The target is the regulatory protein SoxS from Bacillota.

Target sequence: MSIELIQKTIDYIDENIQEEITVDTLARIAGFSTYHYYRLFNSMIGLPVMEYVTKRKLQFALYELSNGKRIIDIAMNYGFETHAGFTKAFKRYYGYPPNLYRIHSPDNFLYLLGDKLC

Starting binder sequence: RLLSERLAQYKAGEATITVFRDRDPEDGEIIYVVEIVVDGKQMIIEIPIREMAERMAAAFRRR

Co-folded model of the target and the binder:
């Protein structure tokens, strides 16, 4: 039961990755208080939920880079307010700035990388 | 001599992650490739430095 509810919020994250995502919205979808949802998500996934959301955005960004999108446009589409903010987050997660990678990705590949609890 | 050399292979859930050393088809220089395969589909990431390829592969290994 709890696993299915957390999985529902993971699916929501992927379906709404370019929109604003808040803990309050995810908790409401799961049917928990914000505090309880935050702790449950962390215990099941091993990562705080908003860090998970950032990780997923950076994974989707790989597809955008493979299509030649400008970094400023990717930053805006995923809620990073600046080119520098996106570059810092990308470097923290992948180790190097995004312009150093040459990426080839099929459509919808990134949905296959999402966590699956069920 | 254009044979790629597999340097490492990992599994992370349903994903298979493979790191190769190869030659860039555009300029012939040494390049490193991270291949991520899930459900018969693949993402390919080409990187000029081995340590960068290892860091990228590690990012896909993490949970």
């Amino acid at each position: 039961m709890s696993i299915e509810l957390i999985q529902k919020t993971i699916d929501y994250i992927d379906e709404n990755i370019q929109e604003e995502i808040t803990v309050d919205t995810l908790a409401r979808i799961a049917g928990f208080s914000t505090y309880h949802y935050y702790r449950l998500f962390n215990s099941m996934i091993g990562l705080p939920v908003m860090e998970y959301v950032t990780k997923r955005k950076l994974q989707f960004a790989l597809y955008e880079l493979s299509n030649g999108k400008r970094i400023i446009d990717i930053a805006m589409n995923y809620g990073f307010e600046t080119h520098a903010g996106f570059t810092k987050a990308f470097k923290r997660y992948y180790g190097y700035p995004p312009n150093l990678y040459r990426i080839h990705s099929p459509d919808n590949f990134l949905y296959l990388l999402g966590d699956k609890l069920c | 001599r254009l044979l790629s050399e597999r340097l490492a292979q990992y599994k992370a859930g349903e994903a298979t992650i493979t790191v190769f050393r190869d030659r860039d088809p555009e300029d012939g220089e040494i390049i490193y490739v991270v291949e991520i395969v899930v459900d018969g589909k693949q993402m390919i990431i080409e990187i000029p430095i081995r340590e960068m390829a290892e860091r990228m592969a590690a990012a896909f290994r993490r949970r």

All structures and binding outcomes described here are computed predictions, not experimental measurements.

## Design 1: M52→W

With M52→W on the binder, predicted affinity falls far below that of the starting design, which remains the incumbent. M52, in binder helix 1, rests against target Y96, L100 and Y101, whereas the variant cannot be placed reliably on the target. A flexible methionine probably fits among these side chains in a way that a broad, rigid indole cannot.

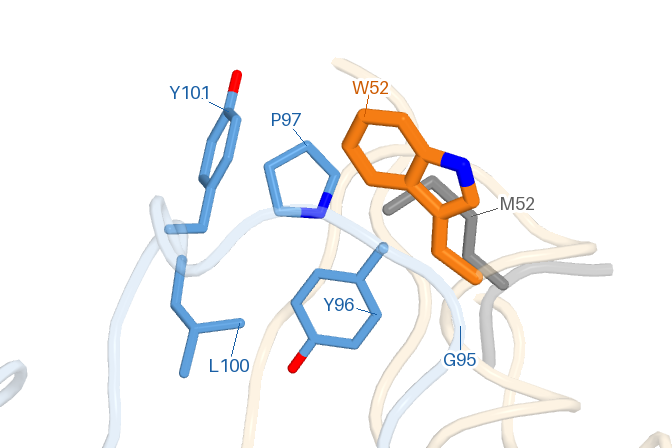
M52→W near target Y96, L100 and Y101, with the old side chain in gray, the new one in orange and target residues in blue. Dashes in these pictures mark polar contacts in a single prediction; some don't hold up in repeat predictions, and the text doesn't count them.

## Design 2: M56→W

The next substitution is M56→W, and modelled affinity worsens sharply. M56 lies one helical turn beyond M52 and contacts target Y94 and Y101. With tryptophan there, no dependable complex emerges, which suggests that the tyrosines leave too little room for another ring system.

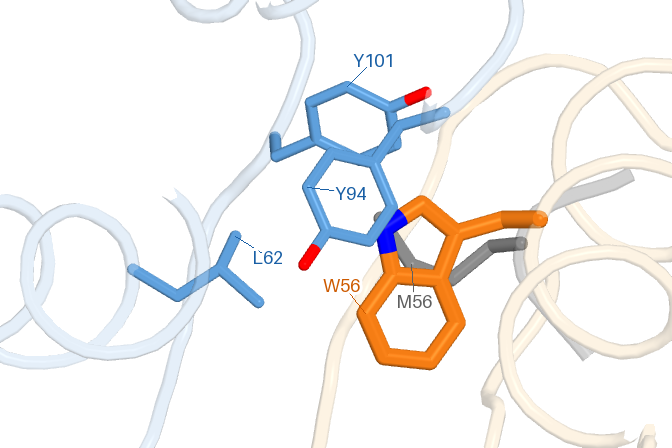
M56→W beside target L62, Y94 and Y101.

## Design 3: I36→W

In the model, I36→W appears to leave the binder much worse at binding SoxS. I36, on binder strand 3, meets the ring of target F109, while the variant's binding mode is uncertain. Both side chains are hydrophobic, so size or shape is the likelier cause.

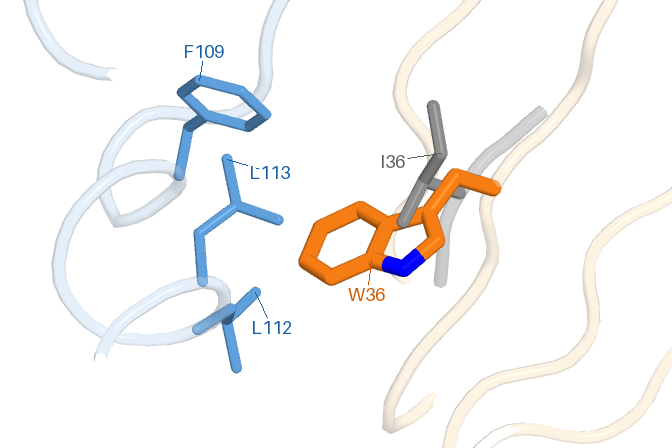
I36→W with target F109, L112 and L113.

## Design 4: I36→L/R62→K

For the I36→L/R62→K variant, computed affinity declines. Leucine moves the branch point of the side chain facing target F109, and lysine keeps the charge of a binder loop residue that only grazes target K55 and Y93. Although both substitutions are conservative, the complex is no longer well defined, and the loss cannot be assigned to either alone.

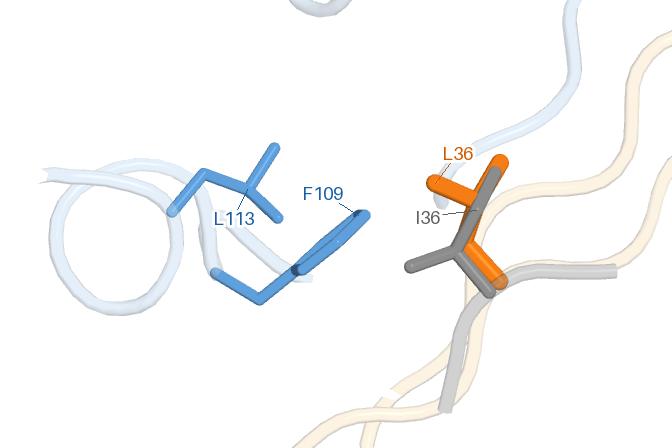
I36→L with target F109 and L113.

## Design 5: E46→Q

E46→Q is predicted to weaken binding. E46, on binder strand 4, engages target R102 through a backbone hydrogen bond, side-chain packing and a salt bridge. Glutamine has a similar shape but no charge, so loss of the salt bridge is a plausible explanation, although the variant yields no trustworthy structure to confirm it.

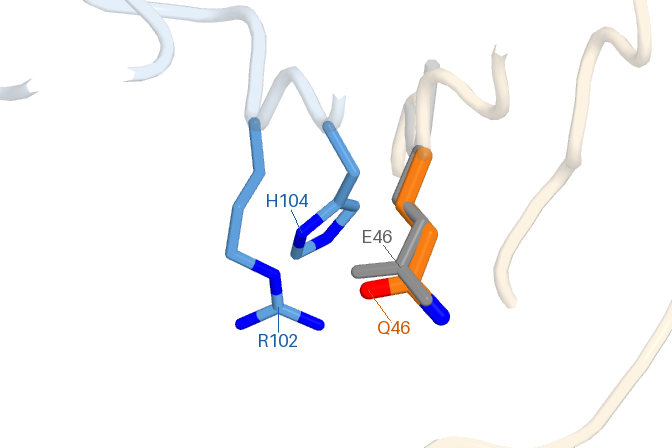
E46→Q superimposed on the earlier design's pose, near target R102 and H104.

## Design 6: E51→D

With E51→D, predicted affinity increases relative to the incumbent. E51, in binder helix 1, has no persistent contact with the target, but D51 forms a hydrogen bond to target Y96, and binder R55 now settles against the same tyrosine. In this background, the shorter side chain may hold its carboxylate in a better position. This design becomes the incumbent.

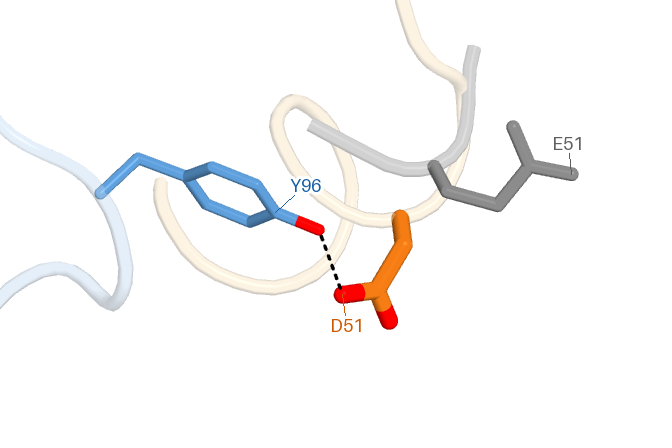
E51→D beside target Y96.

## Design 7: I44→T

Introducing I44→T greatly worsens modelled affinity. I44, on binder strand 4, pairs its backbone with that of target H104 and also packs against that residue. Threonine keeps the β-branching that suits a strand but is smaller and more polar, and the variant finds no convincing placement. This incumbent may depend on the nonpolar contact to steady the pairing.

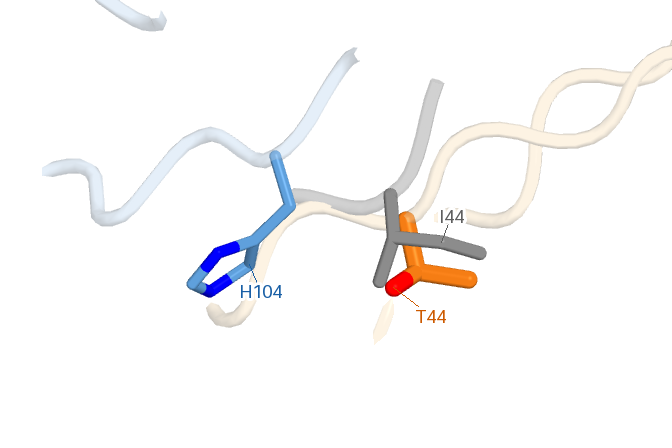
I44→T superimposed on the earlier design's pose, beside target H104.

## Design 8: K41→A/E46→G

For K41→A/E46→G, computed affinity drops steeply. Alanine removes most of the binder lysine chain that lies against target F109. Glycine removes the side chain that contacts target R102 and H104, along with its salt bridge to R102, and it generally destabilizes strands. No reliable complex is obtained, and either substitution could be responsible.

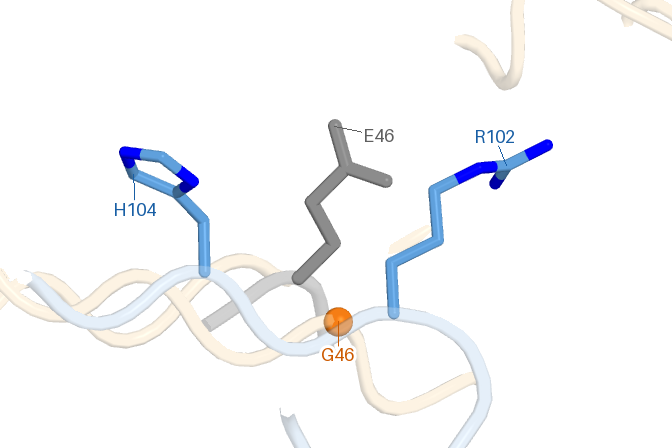
E46→G with target R102 and H104.

## Design 9: D24→W

In the model, D24→W leaves binding about where it was. D24, on binder strand 2, forms a salt bridge with target R102 in the starting design but only brushes it in the incumbent. Tryptophan lies against the arginine, apparently exchanging one modest interaction for another. The substitution is not carried forward.

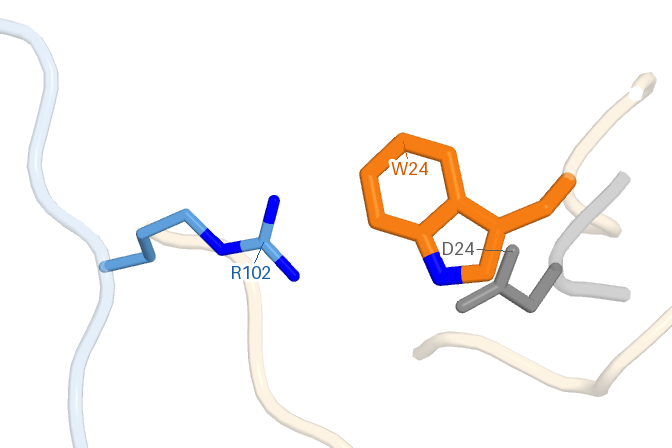
D24→W beside target R102.

## Design 10: I47→A

For the I47→A variant, predicted affinity improves greatly. Alanine at this position on binder strand 4 retains the contact with target Y101, and the gains appear in binder helix 1: D51 packs against target Y96, M52 makes a backbone hydrogen bond to target Y101, and M56 reaches target L62. Removing bulk may let the helix seat more closely. The new incumbent carries both I47→A and E51→D.

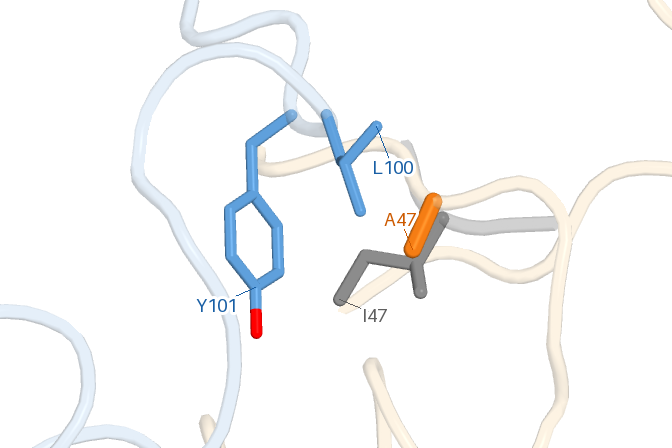
I47→A with target L100 and Y101.

## Design 11: Q42→A/R63→P

Q42→A/R63→P is expected to strengthen binding. Position 42, on binder strand 4, only skims the target with either residue. At the binder's C-terminus, R63 has no lasting contact, whereas P63 makes a backbone hydrogen bond to target K55, perhaps because proline restrains the chain end.

Elsewhere, binder K41 contacts target L112, binder P48 meets target L100, and binder R62 hydrogen-bonds to the backbone of target Y93, while binder M43 loses its contact with target I103. The effects of the two substitutions cannot be separated, and both pass into the incumbent.

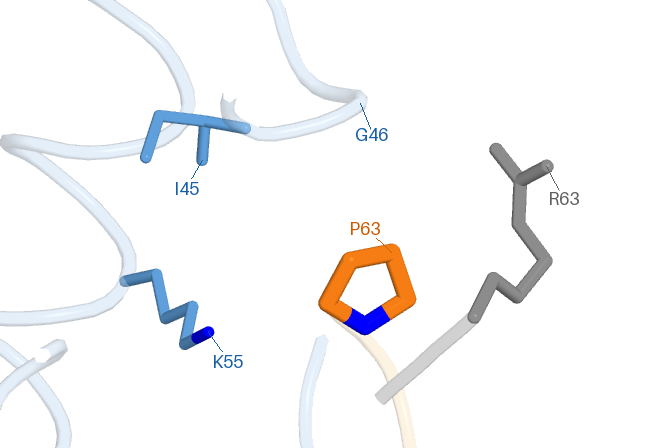
R63→P near target I45, G46 and K55, with the old binder superimposed on the new pose.

## Design 12: I45→V

With I45→V on the binder, predicted affinity roughly matches that of the incumbent. Valine preserves this strand 4 residue's contacts with target Y101 and I103, and binder M43 regains its contact with I103. Either β-branched hydrophobic residue seems sufficient, and the incumbent keeps isoleucine.

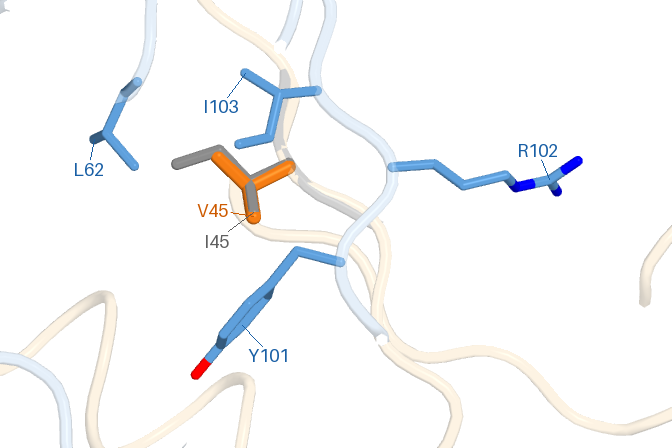
Binder I45→V among target L62, Y101, R102 and I103.

## Design 13: K41→E/D51→E

After K41→E/D51→E, modelled affinity is maintained. Binder E41 still touches target L112 but no longer F109, and binder M43 again reaches target I103. Binder E51 reproduces the aspartate's hydrogen bond and packing with target Y96, so in this background the contact does not require the shorter side chain. Opposing effects could be cancelling, and neither substitution is retained.

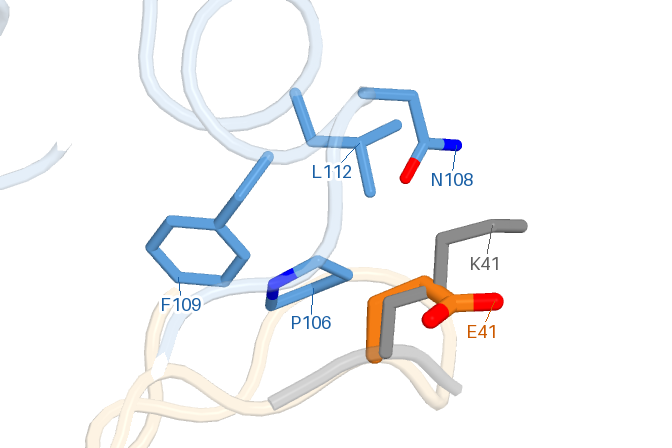
K41→E near target P106, N108, F109 and L112.

## Design 14: I44→T

Applied to the present incumbent, I44→T appears to leave predicted binding no better or worse. Binder T44 keeps the backbone hydrogen bond with target H104 but gives up the packing against it. The contrast with design 7 suggests that the substitutions acquired since then make that packing dispensable. The incumbent is unchanged.

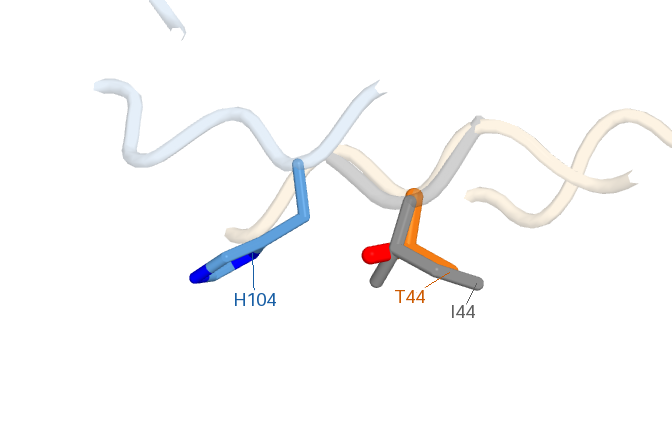
I44→T beside target H104.

## Design 15: E46→G/R55→W

For E46→G/R55→W, computed affinity declines severely. Glycine again removes the binder's salt bridge from position 46 to target R102, and tryptophan replaces the helix 1 arginine that leans on target Y96. The variant has no well-defined binding mode. The result agrees with the earlier losses involving E46, although the tryptophan may also contribute.

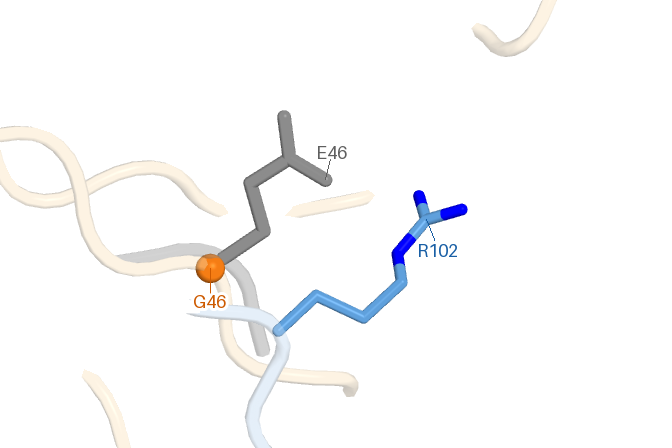
E46→G superimposed on the earlier design's pose, beside target R102.

## Design 16: I36→M/M56→R

I36→M/M56→R is predicted to bind much more weakly. Methionine removes the β-branch facing target F109, while arginine brings a charge to the spot where binder M56 nestles against target L62, Y94 and Y101. Burying that charge is probably costly, but no credible complex is predicted and neither substitution is tested alone. The incumbent stands.

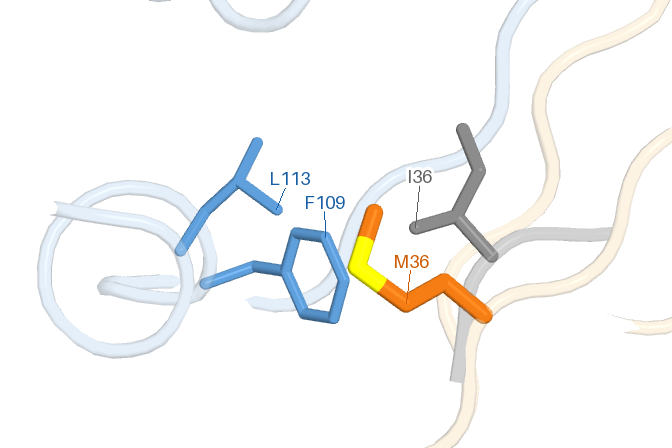
I36→M superimposed on the earlier design's pose, near target F109 and L113.

## The final design and the preferences of SoxS

The best design overall is design 11, which carries Q42→A/I47→A/E51→D/R63→P. It is predicted to bind far better than the starting design, and its interface is modelled with confidence.

Final binder sequence: RLLSERLAQYKAGEATITVFRDRDPEDGEIIYVVEIVVDGKAMIIEAPIRDMAERMAAAFRRP

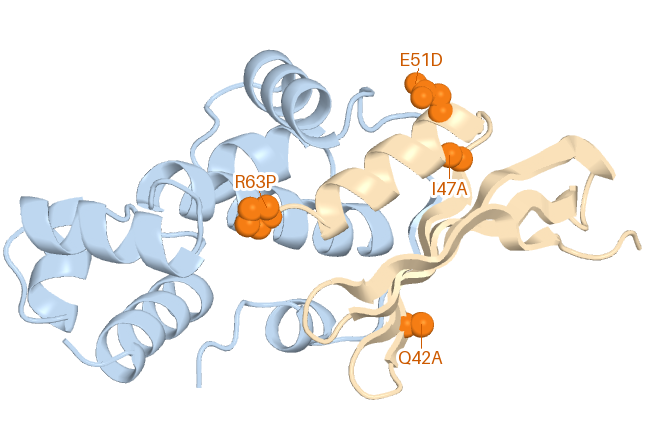
The final complex, with the target in pale blue, the binder in pale orange and the side chains that differ from the start as orange spheres.

The predictions favor a binder whose strand 4 pairs with target R102 and H104 through the backbones of positions 46 and 44, with glutamate at 46 to complement the arginine. Binder position 45 accepts isoleucine or valine, and position 47 does much better with alanine than with isoleucine. Hydrophobic binder residues I36, V38, M43 and F60 cover the target patch formed by L62, F109, L110, L112 and L113, although only I36 is varied among them.

In binder helix 1, the predictions favor methionines at 52 and 56 against the target's tyrosine-rich surface, and a carboxylate at 51 that can hydrogen-bond to target Y96. Alanine at binder position 42 and proline at 63 are favored as a pair, while positions 24 and 41 show some latitude.

The predictions argue against tryptophan at binder positions 36, 52 and 56, and against removing the charge at 46. Arginine at 56 is also suspect, though only on the evidence of a paired substitution. Isoleucine remains the safer choice at 44, where threonine is tolerated only once the rest of the modelled interface has been strengthened.